Q: An aspartate in a loop near the target's N terminus marks this site, with binder arginines gathered around it. The target is a zinc finger CGNR domain-containing protein from Streptomyces, possibly just one domain of it, and the binder is a nanobody, numbered sequentially.

Target: MDFDFVSDHLALDFAGTLSWRTTDRVDLLTAPADLARWVHRSGLSEEPPKVTAAMFRTAVELREAVYRAAASVPDGTRADPADLALIRRTAQHPGVVPQLWAIGEVRRSGDLTQVLASLAVAASDLLGTAERHHIRVCARPNCTRLFLDRSRAASRRWCDKLRCGSSANSAAYRRRRQTRQP

Starting nanobody: QVQLVESVGGLVQPGDSLRLSCAASGPTRSIRSTAWFRQVPGKEREFVSHISRSGSTNYADSVEGRFTISRDSAKRTVYLQMNTLAPEDTAAYYCAASEAYFGNAYNLDFYDSWGQGTLVTVSS

In silico complex, binder last:
């Protein structure tokens, strides 16, 4: 599995790097290099940042705090104060600053601390405002992907319509995983 | 992983039109923009056109007014309508897609997925 950015919110895509959390637990962040690649793919930094083993563990802790806090909204549960505190502390550092070089040309570059601060700020703006009410869990059984439903009718049911939304695609995907296709 | 497949290009005469398509498969919900680039042998790949998720378009100066980029979201396909073709338009044409929330559409490193390319030849 490779990174996908289907959640329509940067912080929820970060949280989505661990998927199928109650079953297969597919984590796409297995090493510092994976996180550097994700950051580059997200556009938070044009150059992949350097990531030490200690920074990688901190990033994973932040991801899990963001996931738990975001999931608490559709679950109707109280967020853990420790998770909120981690998000708050991380957001206090300087974030990645956009550099406007020309109309239509913006460049971004930052170290991992700046990247994590930007992610924590994005999570804070989502969870601390009315936008939180649009957080949904994918309707496919056992998919734990969170996404932001920006549709006018509040009608988005799946994180990715082709992967999780088609009855044929959903059933075929489940059968392939159950049959252990090589 | 997003995969991109260009339509077959072709050999055309100066002044002709040709329409290229770029069909996307995989988790296409993650695509935030799509572009066309082209490459003349021995030169660097150069920007042709770009379309964002919102439908905003950009064009290289050399093709503006002659080329039109468009998207059919239901078919998961992006098109490049090329009108008034000239010998200078002869190149391998590549479609590319980015999943990034931020970045420079003119920069090759912005794009995460690339098609294999298709040759367009405008006779001289």
């Amino acid at each position: 599995m490779d990174f996908d950015f289907v959640s329509d919110h940067l912080a929820l895509d970060f949280a989505g790097t661990l998927s199928w959390r109650t079953t297969d637990r597919v984590d796409l962040l297995t090493a510092p290099a994976d996180l550097a690649r994700w950051v580059h793919r997200s556009g938070l930094s044009e150059e992949p940042p350097k990531v030490t083993a200690a920074m990688f563990r901190t990033a994973v802790e932040l991801r899990e705090a963001v996931y738990r806090a975001a999931a608490s909204v559709p679950d109707g549960t109280r967020a853990d104060p420790a998770d909120l505190a981690l998000i708050r502390r991380t957001a206090q550092h300087p974030g990645v600053v956009p550099q406007l070089w020309a109309i239509g040309e913006v460049r971004r570059s930052g170290d991992l601390t700046q990247v994590l601060a930007s992610l924590a700020v994005a999570a804070s703006d989502l969870l601390g405002t009315a936008e939180r009410h649009h957080i949904r869990v994918c309707a496919r059984p056992n998919c734990t992907r969170l996404f932001l439903d920006r549709s006018r009718a509040a009608s988005r049911r799946w994180c990715d319509k082709l992967r999780c939304g088609s009855s044929a695609n959903s059933a075929a995907y489940r059968r392939r995983r159950q049959t252990r296709q090589p | 992983q997003v995969q991109l497949v260009e339509s077959v290009g072709g050999l055309v005469q100066p002044g002709d039109s040709l329409r290229l398509s770029c069909a996307a498969s995989g988790p296409t919900r993650s695509i935030r923009s799509t572009a066309w680039f082209r490459q003349v042998p021995g030169k660097e790949r150069e920007f042709v056109s770009h379309i964002s998720r919102s439908g905003s378009t950009n064009y290289a100066d050399s093709v503006e007014g002659r080329f039109t980029i468009s998207r059919d979201s239901a078919k998961r396909t992006v098109y490049l309508q090329m009108n008034t073709l000239a010998p200078e338009d002869t190149a391998a044409y590549y479609c590319a897609a980015s999943e990034a929330y931020f970045g420079n559409a003119y920069n090759l490193d912005f794009y995460d997925s690339w098609g294999q390319g298709t040759l367009v030849t405008v006779s001289s």

How do they meet?

A: All structures and binding outcomes here are computed, and none is measured. That aspartate is target D8, which forms salt bridges with binder R29 and R32 in CDR1 and R53 in CDR2. CDR3 lies against the target's F5, the H9 to D13 stretch and the R41 to L44 stretch. The starting nanobody is the running best until a design beats it.

Q: What does R32D do in CDR1?

A: Predicted affinity falls sharply. Binder R32 forms a salt bridge with target D8, rests against target F5 and hydrogen bonds to its backbone. With aspartate, no reliable pose emerges, plausibly because a negative charge now faces D8.

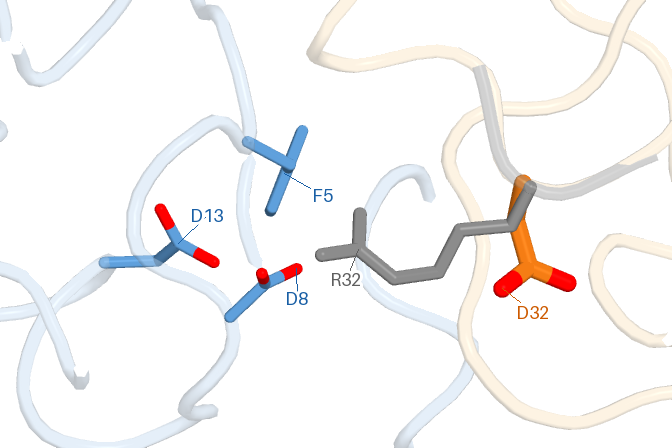
R32D laid onto the earlier pose near target F5, D8 and D13, with the old side chain gray, the new one orange and target residues blue. In every panel, a dashed line is a polar contact in that particular model; only those that persist from model to model count as bonds in the text.

Q: And R32I at the same position?

A: The predicted effect is again strongly negative, and the complex cannot be placed with confidence. Isoleucine is uncharged, so repulsion cannot be the whole story. Both substitutions remove arginine's reach, positive charge and side-chain hydrogen bond donors, which is the likelier shared cause.

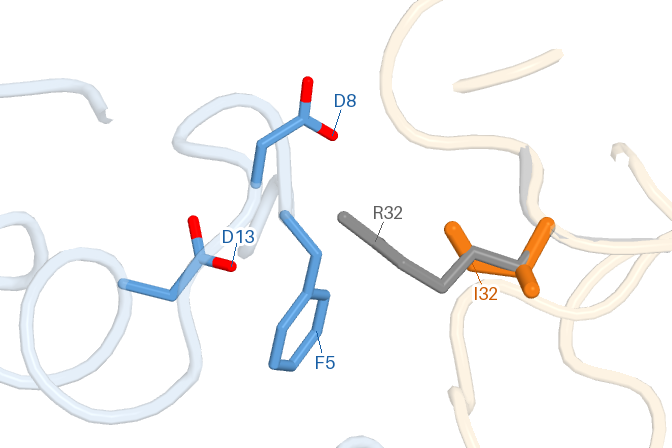
R32I laid onto the earlier pose, with target F5, D8 and D13.

Q: What about S30L, also in CDR1?

A: Predicted affinity falls. Binder S30 sits against target F5, and although leucine might seem a good partner for an aromatic ring, the binding pose becomes uncertain. There may be too little room for it.

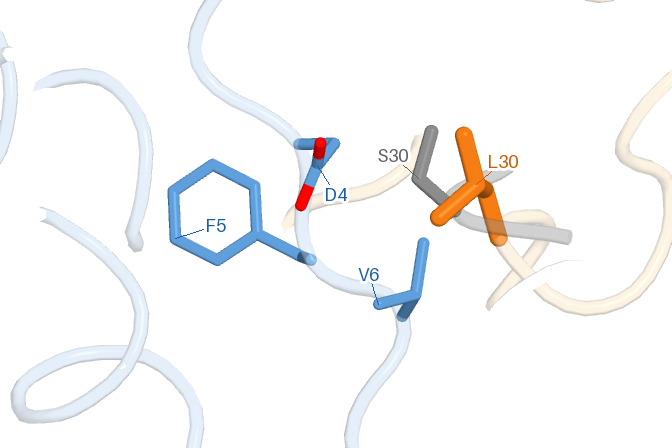
S30L beside target D4, F5 and V6.

Q: How does E99S fare in CDR3?

A: The predicted effect is positive, and this design becomes the running best. Binder E99 touches target F5 and forms a salt bridge with target R41; serine keeps the F5 contact and hydrogen bonds to R41 instead. Binder R29 also loses its contacts with target V6 and D8. These changes do not readily explain the gain, though a small polar group may fit more easily here.

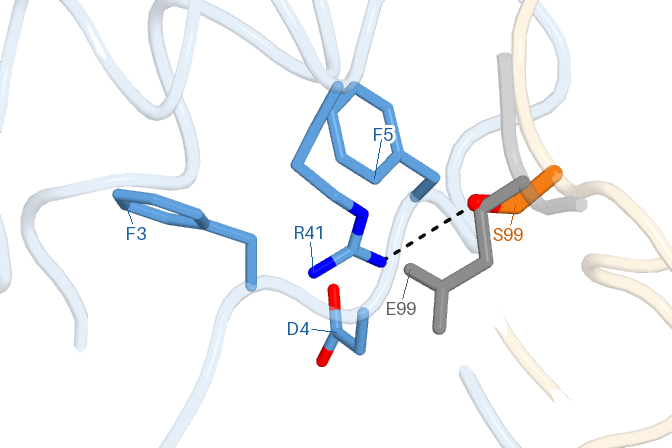
E99S with target F3, D4, F5 and R41.

Q: With S99 in place, what follows from Y101S in CDR3?

A: Predicted affinity falls steeply. Binder Y101 lies against target H9, L10 and D13, hydrogen bonding to D13 and to the backbone of H9 and L10, while its own backbone pairs with target S42. The serine design has no dependable pose. Serine retains a hydroxyl, but presumably cannot fill the space or carry that group far enough.

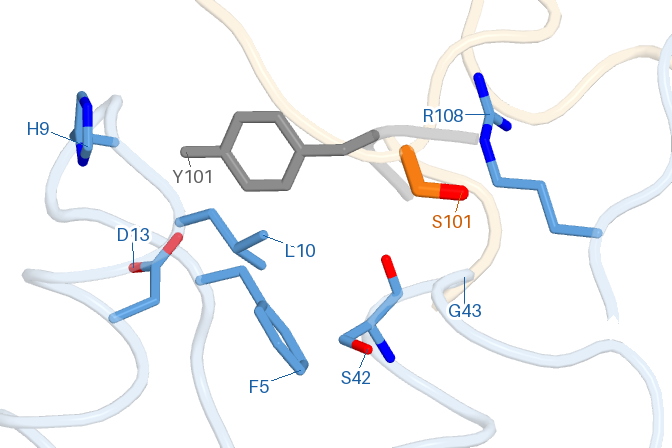
Y101S with target F5, H9, L10, D13, S42, G43 and R108.

Q: What happens with S30R?

A: It has a large negative predicted effect. In the running best, binder S30 only grazes target D4, F5 and V6, and arginine leaves the pose unresolved despite the acidic residue nearby. Together with leucine, this suggests that the position tolerates bulk poorly.

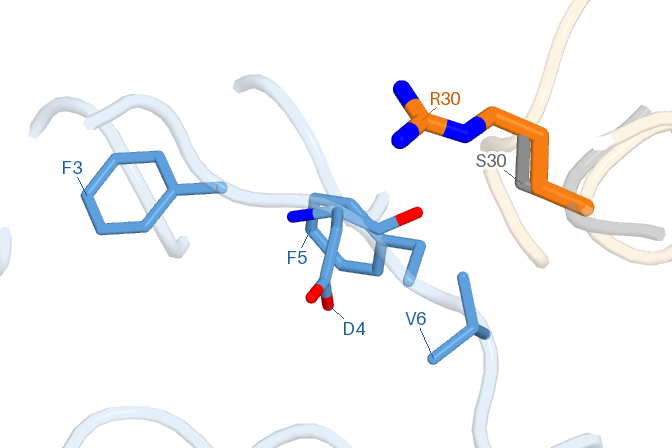
S30R near target F3, D4, F5 and V6.

Q: And F102E in CDR3?

A: Predicted affinity falls a long way. Binder F102 nestles among target L10, G43, L44 and R108, with a backbone hydrogen bond to target S42. Glutamate could in principle pair with R108, yet no trustworthy pose results. The leucines probably call for a nonpolar partner.

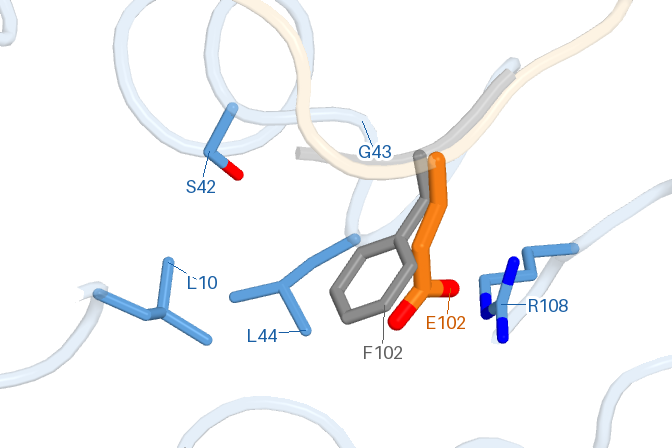
F102E laid onto the earlier pose, with target L10, S42, G43, L44 and R108.

Q: What comes of G26N, at the start of CDR1?

A: The predicted effect is heavily negative. Binder G26 merely brushes target L162, whereas asparagine makes fuller contact with it, so the contacts do not account for the loss. Glycine may allow a backbone shape that the loop needs.

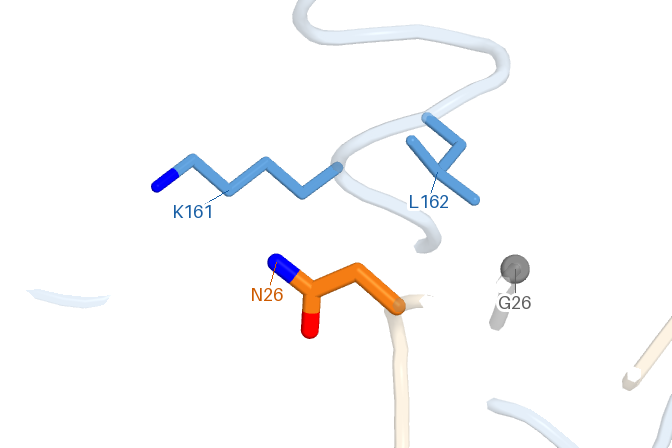
G26N near target K161 and L162, with the old binder laid onto the new pose.

Q: What about D109S/F110L, together in CDR3?

A: Predicted affinity rises, and the pair joins S99 in the running best. Binder D109 hardly reaches target H40, while S109 hydrogen bonds to it through the backbone. Neither residue at binder position 110 holds a lasting target contact. Binder N104 gains a hydrogen bond to the target V106 backbone and binder Y106 gains one to target E105, while binder F102 loses its bond to target S42. The loop seems to resettle, but neither substitution can be credited alone.

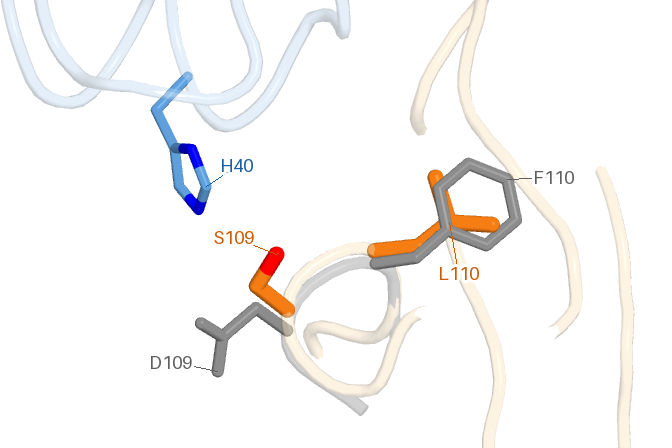
D109S/F110L beside target H40.

Q: How does G103V, also in CDR3, compare?

A: Its predicted effect is positive, making it the new running best. Neither glycine nor valine touches the target consistently, but their neighbours shift. Binder F102 regains its backbone bond to target S42, binder N107 hydrogen bonds to target E46, and binder S109 adds a bond to target H40. The recent bonds to target V106 and E105 disappear. Valine restricts the backbone more than glycine does, so it may act by shaping the loop.

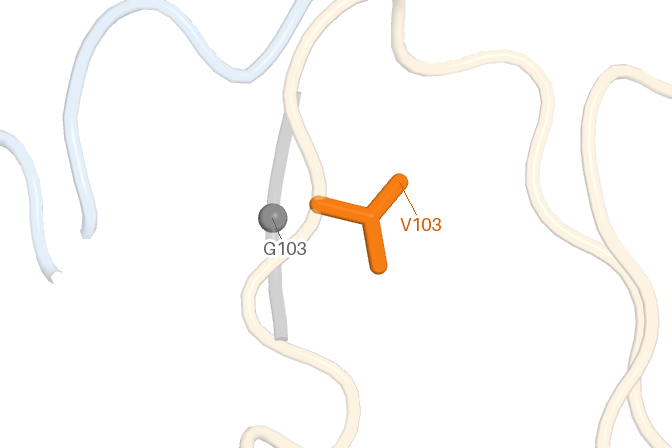
G103V, with no target residue close enough to be drawn.

Q: And L108P, further along that loop?

A: Predicted affinity is essentially unchanged, so the running best keeps leucine. Neither side chain has a persistent contact with the target, and the loop apparently accommodates proline here without benefiting from it.

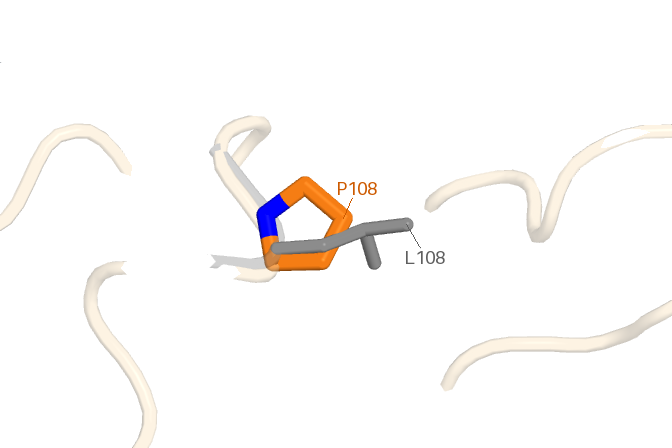
L108P, with no target residue near enough to show.

Q: What does S109Y do?

A: Predicted affinity falls markedly. Binder S109 hydrogen bonds to target H40, including through its backbone, and the tyrosine design has no convincing pose. A ring is probably too bulky for the close approach that serine makes.

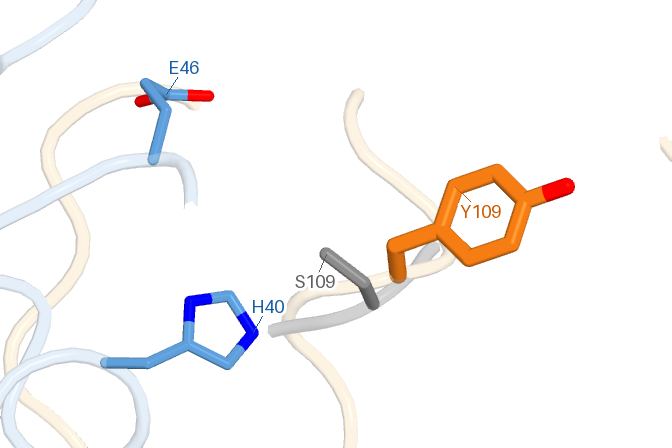
S109Y laid onto the earlier pose, with target H40 and E46.

Q: What is the result of N104L in CDR3?

A: A large negative predicted effect. In the running best, binder N104 rests against target E46 and hydrogen bonds to it. Leucine lies against target E105 instead, and binder Y106 picks up a hydrogen bond to E105. That evidently does not compensate, which suggests that E46 prefers a side chain able to donate a hydrogen bond.

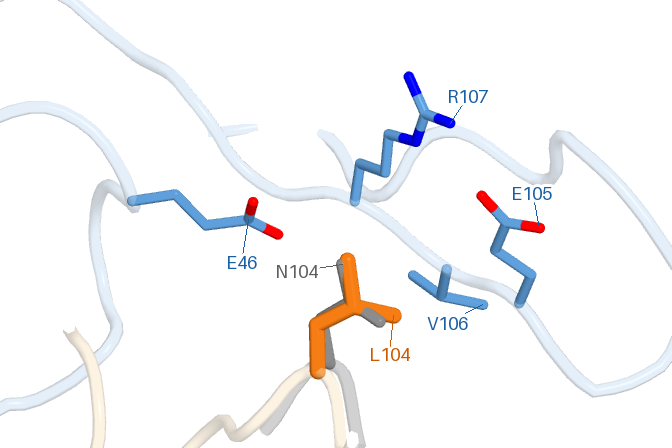
N104L with target E46, E105, V106 and R107.

Q: And N104E/L110F?

A: Predicted affinity falls substantially. Binder E104 touches target R107, but replaces the hydrogen bond to target E46 with a nearby like charge. Binder L110 by now rests on target H40, and phenylalanine contacts both H40 and E46. Binder F102 also loses its backbone bond to target S42. The missing donor fits the leucine result, and repulsion may add to it, but the effects of these substitutions cannot be separated.

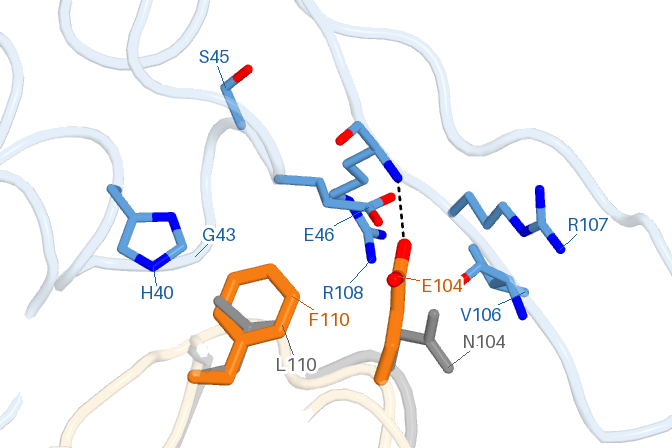
N104E/L110F with target H40, G43, S45, E46, V106, R107 and R108.

Q: How does F102W fare?

A: The predicted effect is strongly negative. The phenylalanine's contacts with target L10, G43, L44 and R108 give way to an uncertain pose. Tryptophan is aromatic too, so the pocket seems to select for size and shape as well as nonpolar character.

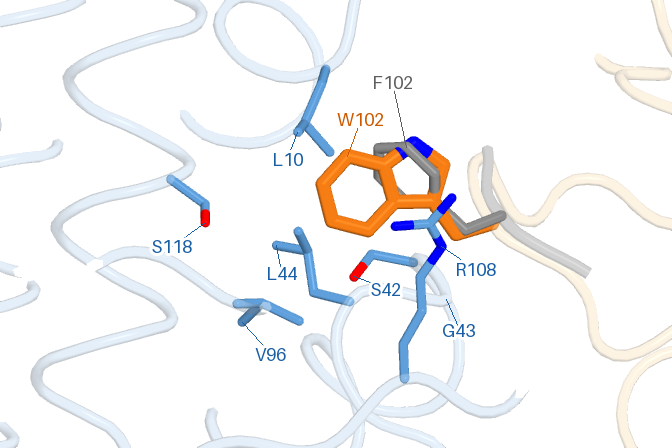
F102W with target L10, S42, G43, L44, V96, R108 and S118.

Q: What about R32L/N58D, spanning CDR1 and CDR2?

A: Predicted affinity falls far, and no credible pose remains. Leucine cannot reproduce binder R32's bonds to target D8 and the F5 backbone. Binder N58 hydrogen bonds to the backbone of target G104, and aspartate lacks its amide donor. The earlier results suggest that losing R32 could suffice, so the effect of N58D itself is unknown.

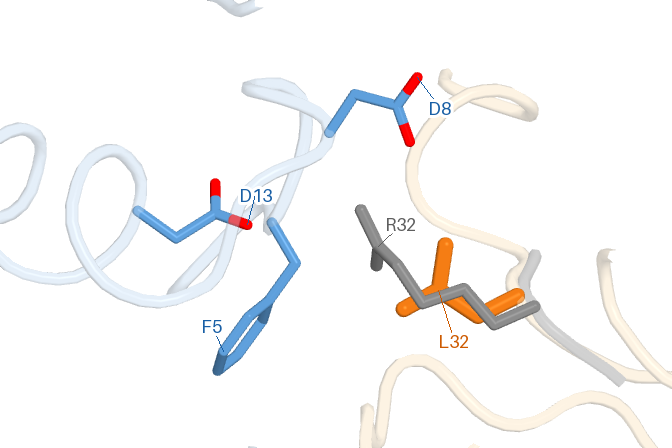
R32L near target F5, D8 and D13.

Q: And Y101N/F102Q?

A: The predicted effect is negative and large, with no settled pose. Binder Y101 covers target F5, D8, H9, L10 and D13, while binder F102 fills the neighbouring pocket. Amides can hydrogen bond, but offer much less nonpolar surface. The result agrees with the single substitutions at these positions, without showing which loss matters more.

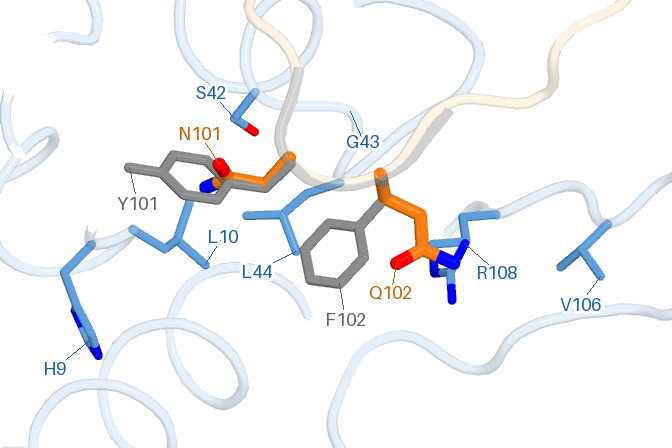
Y101N/F102Q laid onto the earlier pose, with target H9, L10, S42, G43, L44, V106 and R108.

Q: What does F102Y do?

A: Predicted affinity falls sharply. Tyrosine adds only a hydroxyl to the ring that sits among target L10, G43, L44 and R108, yet the pose becomes unreliable. A snug, largely nonpolar pocket would explain this along with the glutamate, glutamine and tryptophan results.

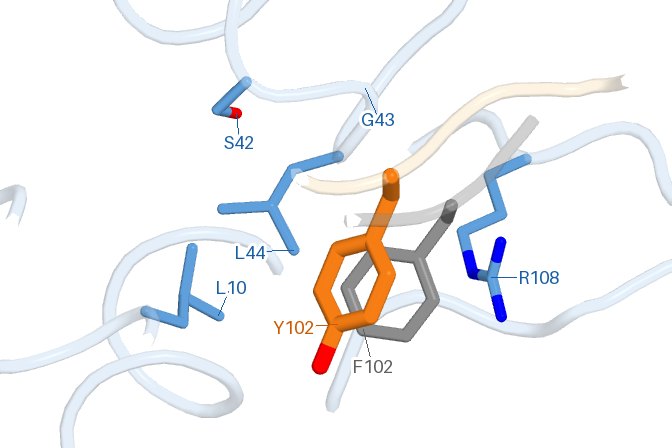
F102Y with target L10, S42, G43, L44 and R108.

Q: Which design is best overall?

A: The one carrying E99S/G103V/D109S/F110L. Its predicted affinity is far above that of the start, although its modelled interface is only moderately confident.

Final nanobody: QVQLVESVGGLVQPGDSLRLSCAASGPTRSIRSTAWFRQVPGKEREFVSHISRSGSTNYADSVEGRFTISRDSAKRTVYLQMNTLAPEDTAAYYCAASSAYFVNAYNLSLYDSWGQGTLVTVSS

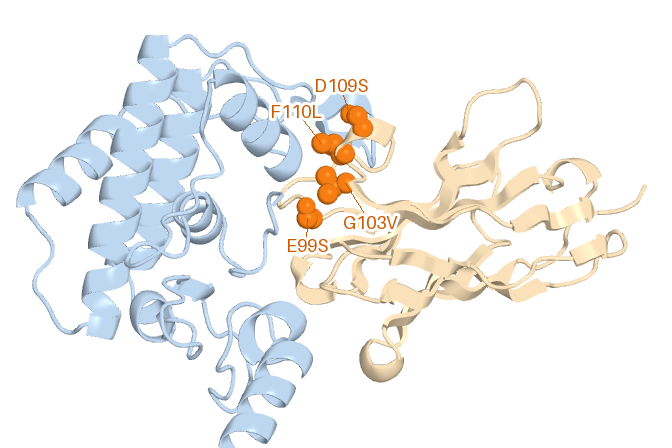
The whole final complex, with the target pale blue, the binder pale orange and side chains that differ from the start as orange spheres.

Q: So what does this target want from a binder?

A: The predictions favor an aromatic core in CDR3: binder Y101 to cover target H9 and L10 and hydrogen bond to D13, and binder F102, specifically phenylalanine, between target L10, L44 and R108. Both pair their backbones with target S42. They also favor arginine at binder position 32, reaching target D8 and the F5 backbone. Binder R29 and R53 also meet D8 in the final model, and binder D112 pairs with target R41, though none of these is tested by substitution.

Around that core, the predictions favor compact polar side chains: binder S99 at target R41, binder N104 at target E46, and binder S109, introduced alongside L110, at target H40. Valine at binder position 103 appears to help indirectly. They weigh against bulk at binder positions 30 and 109, asparagine in place of binder G26, acidic groups facing target D8 or E46, and every replacement tried for binder R32, Y101 or F102.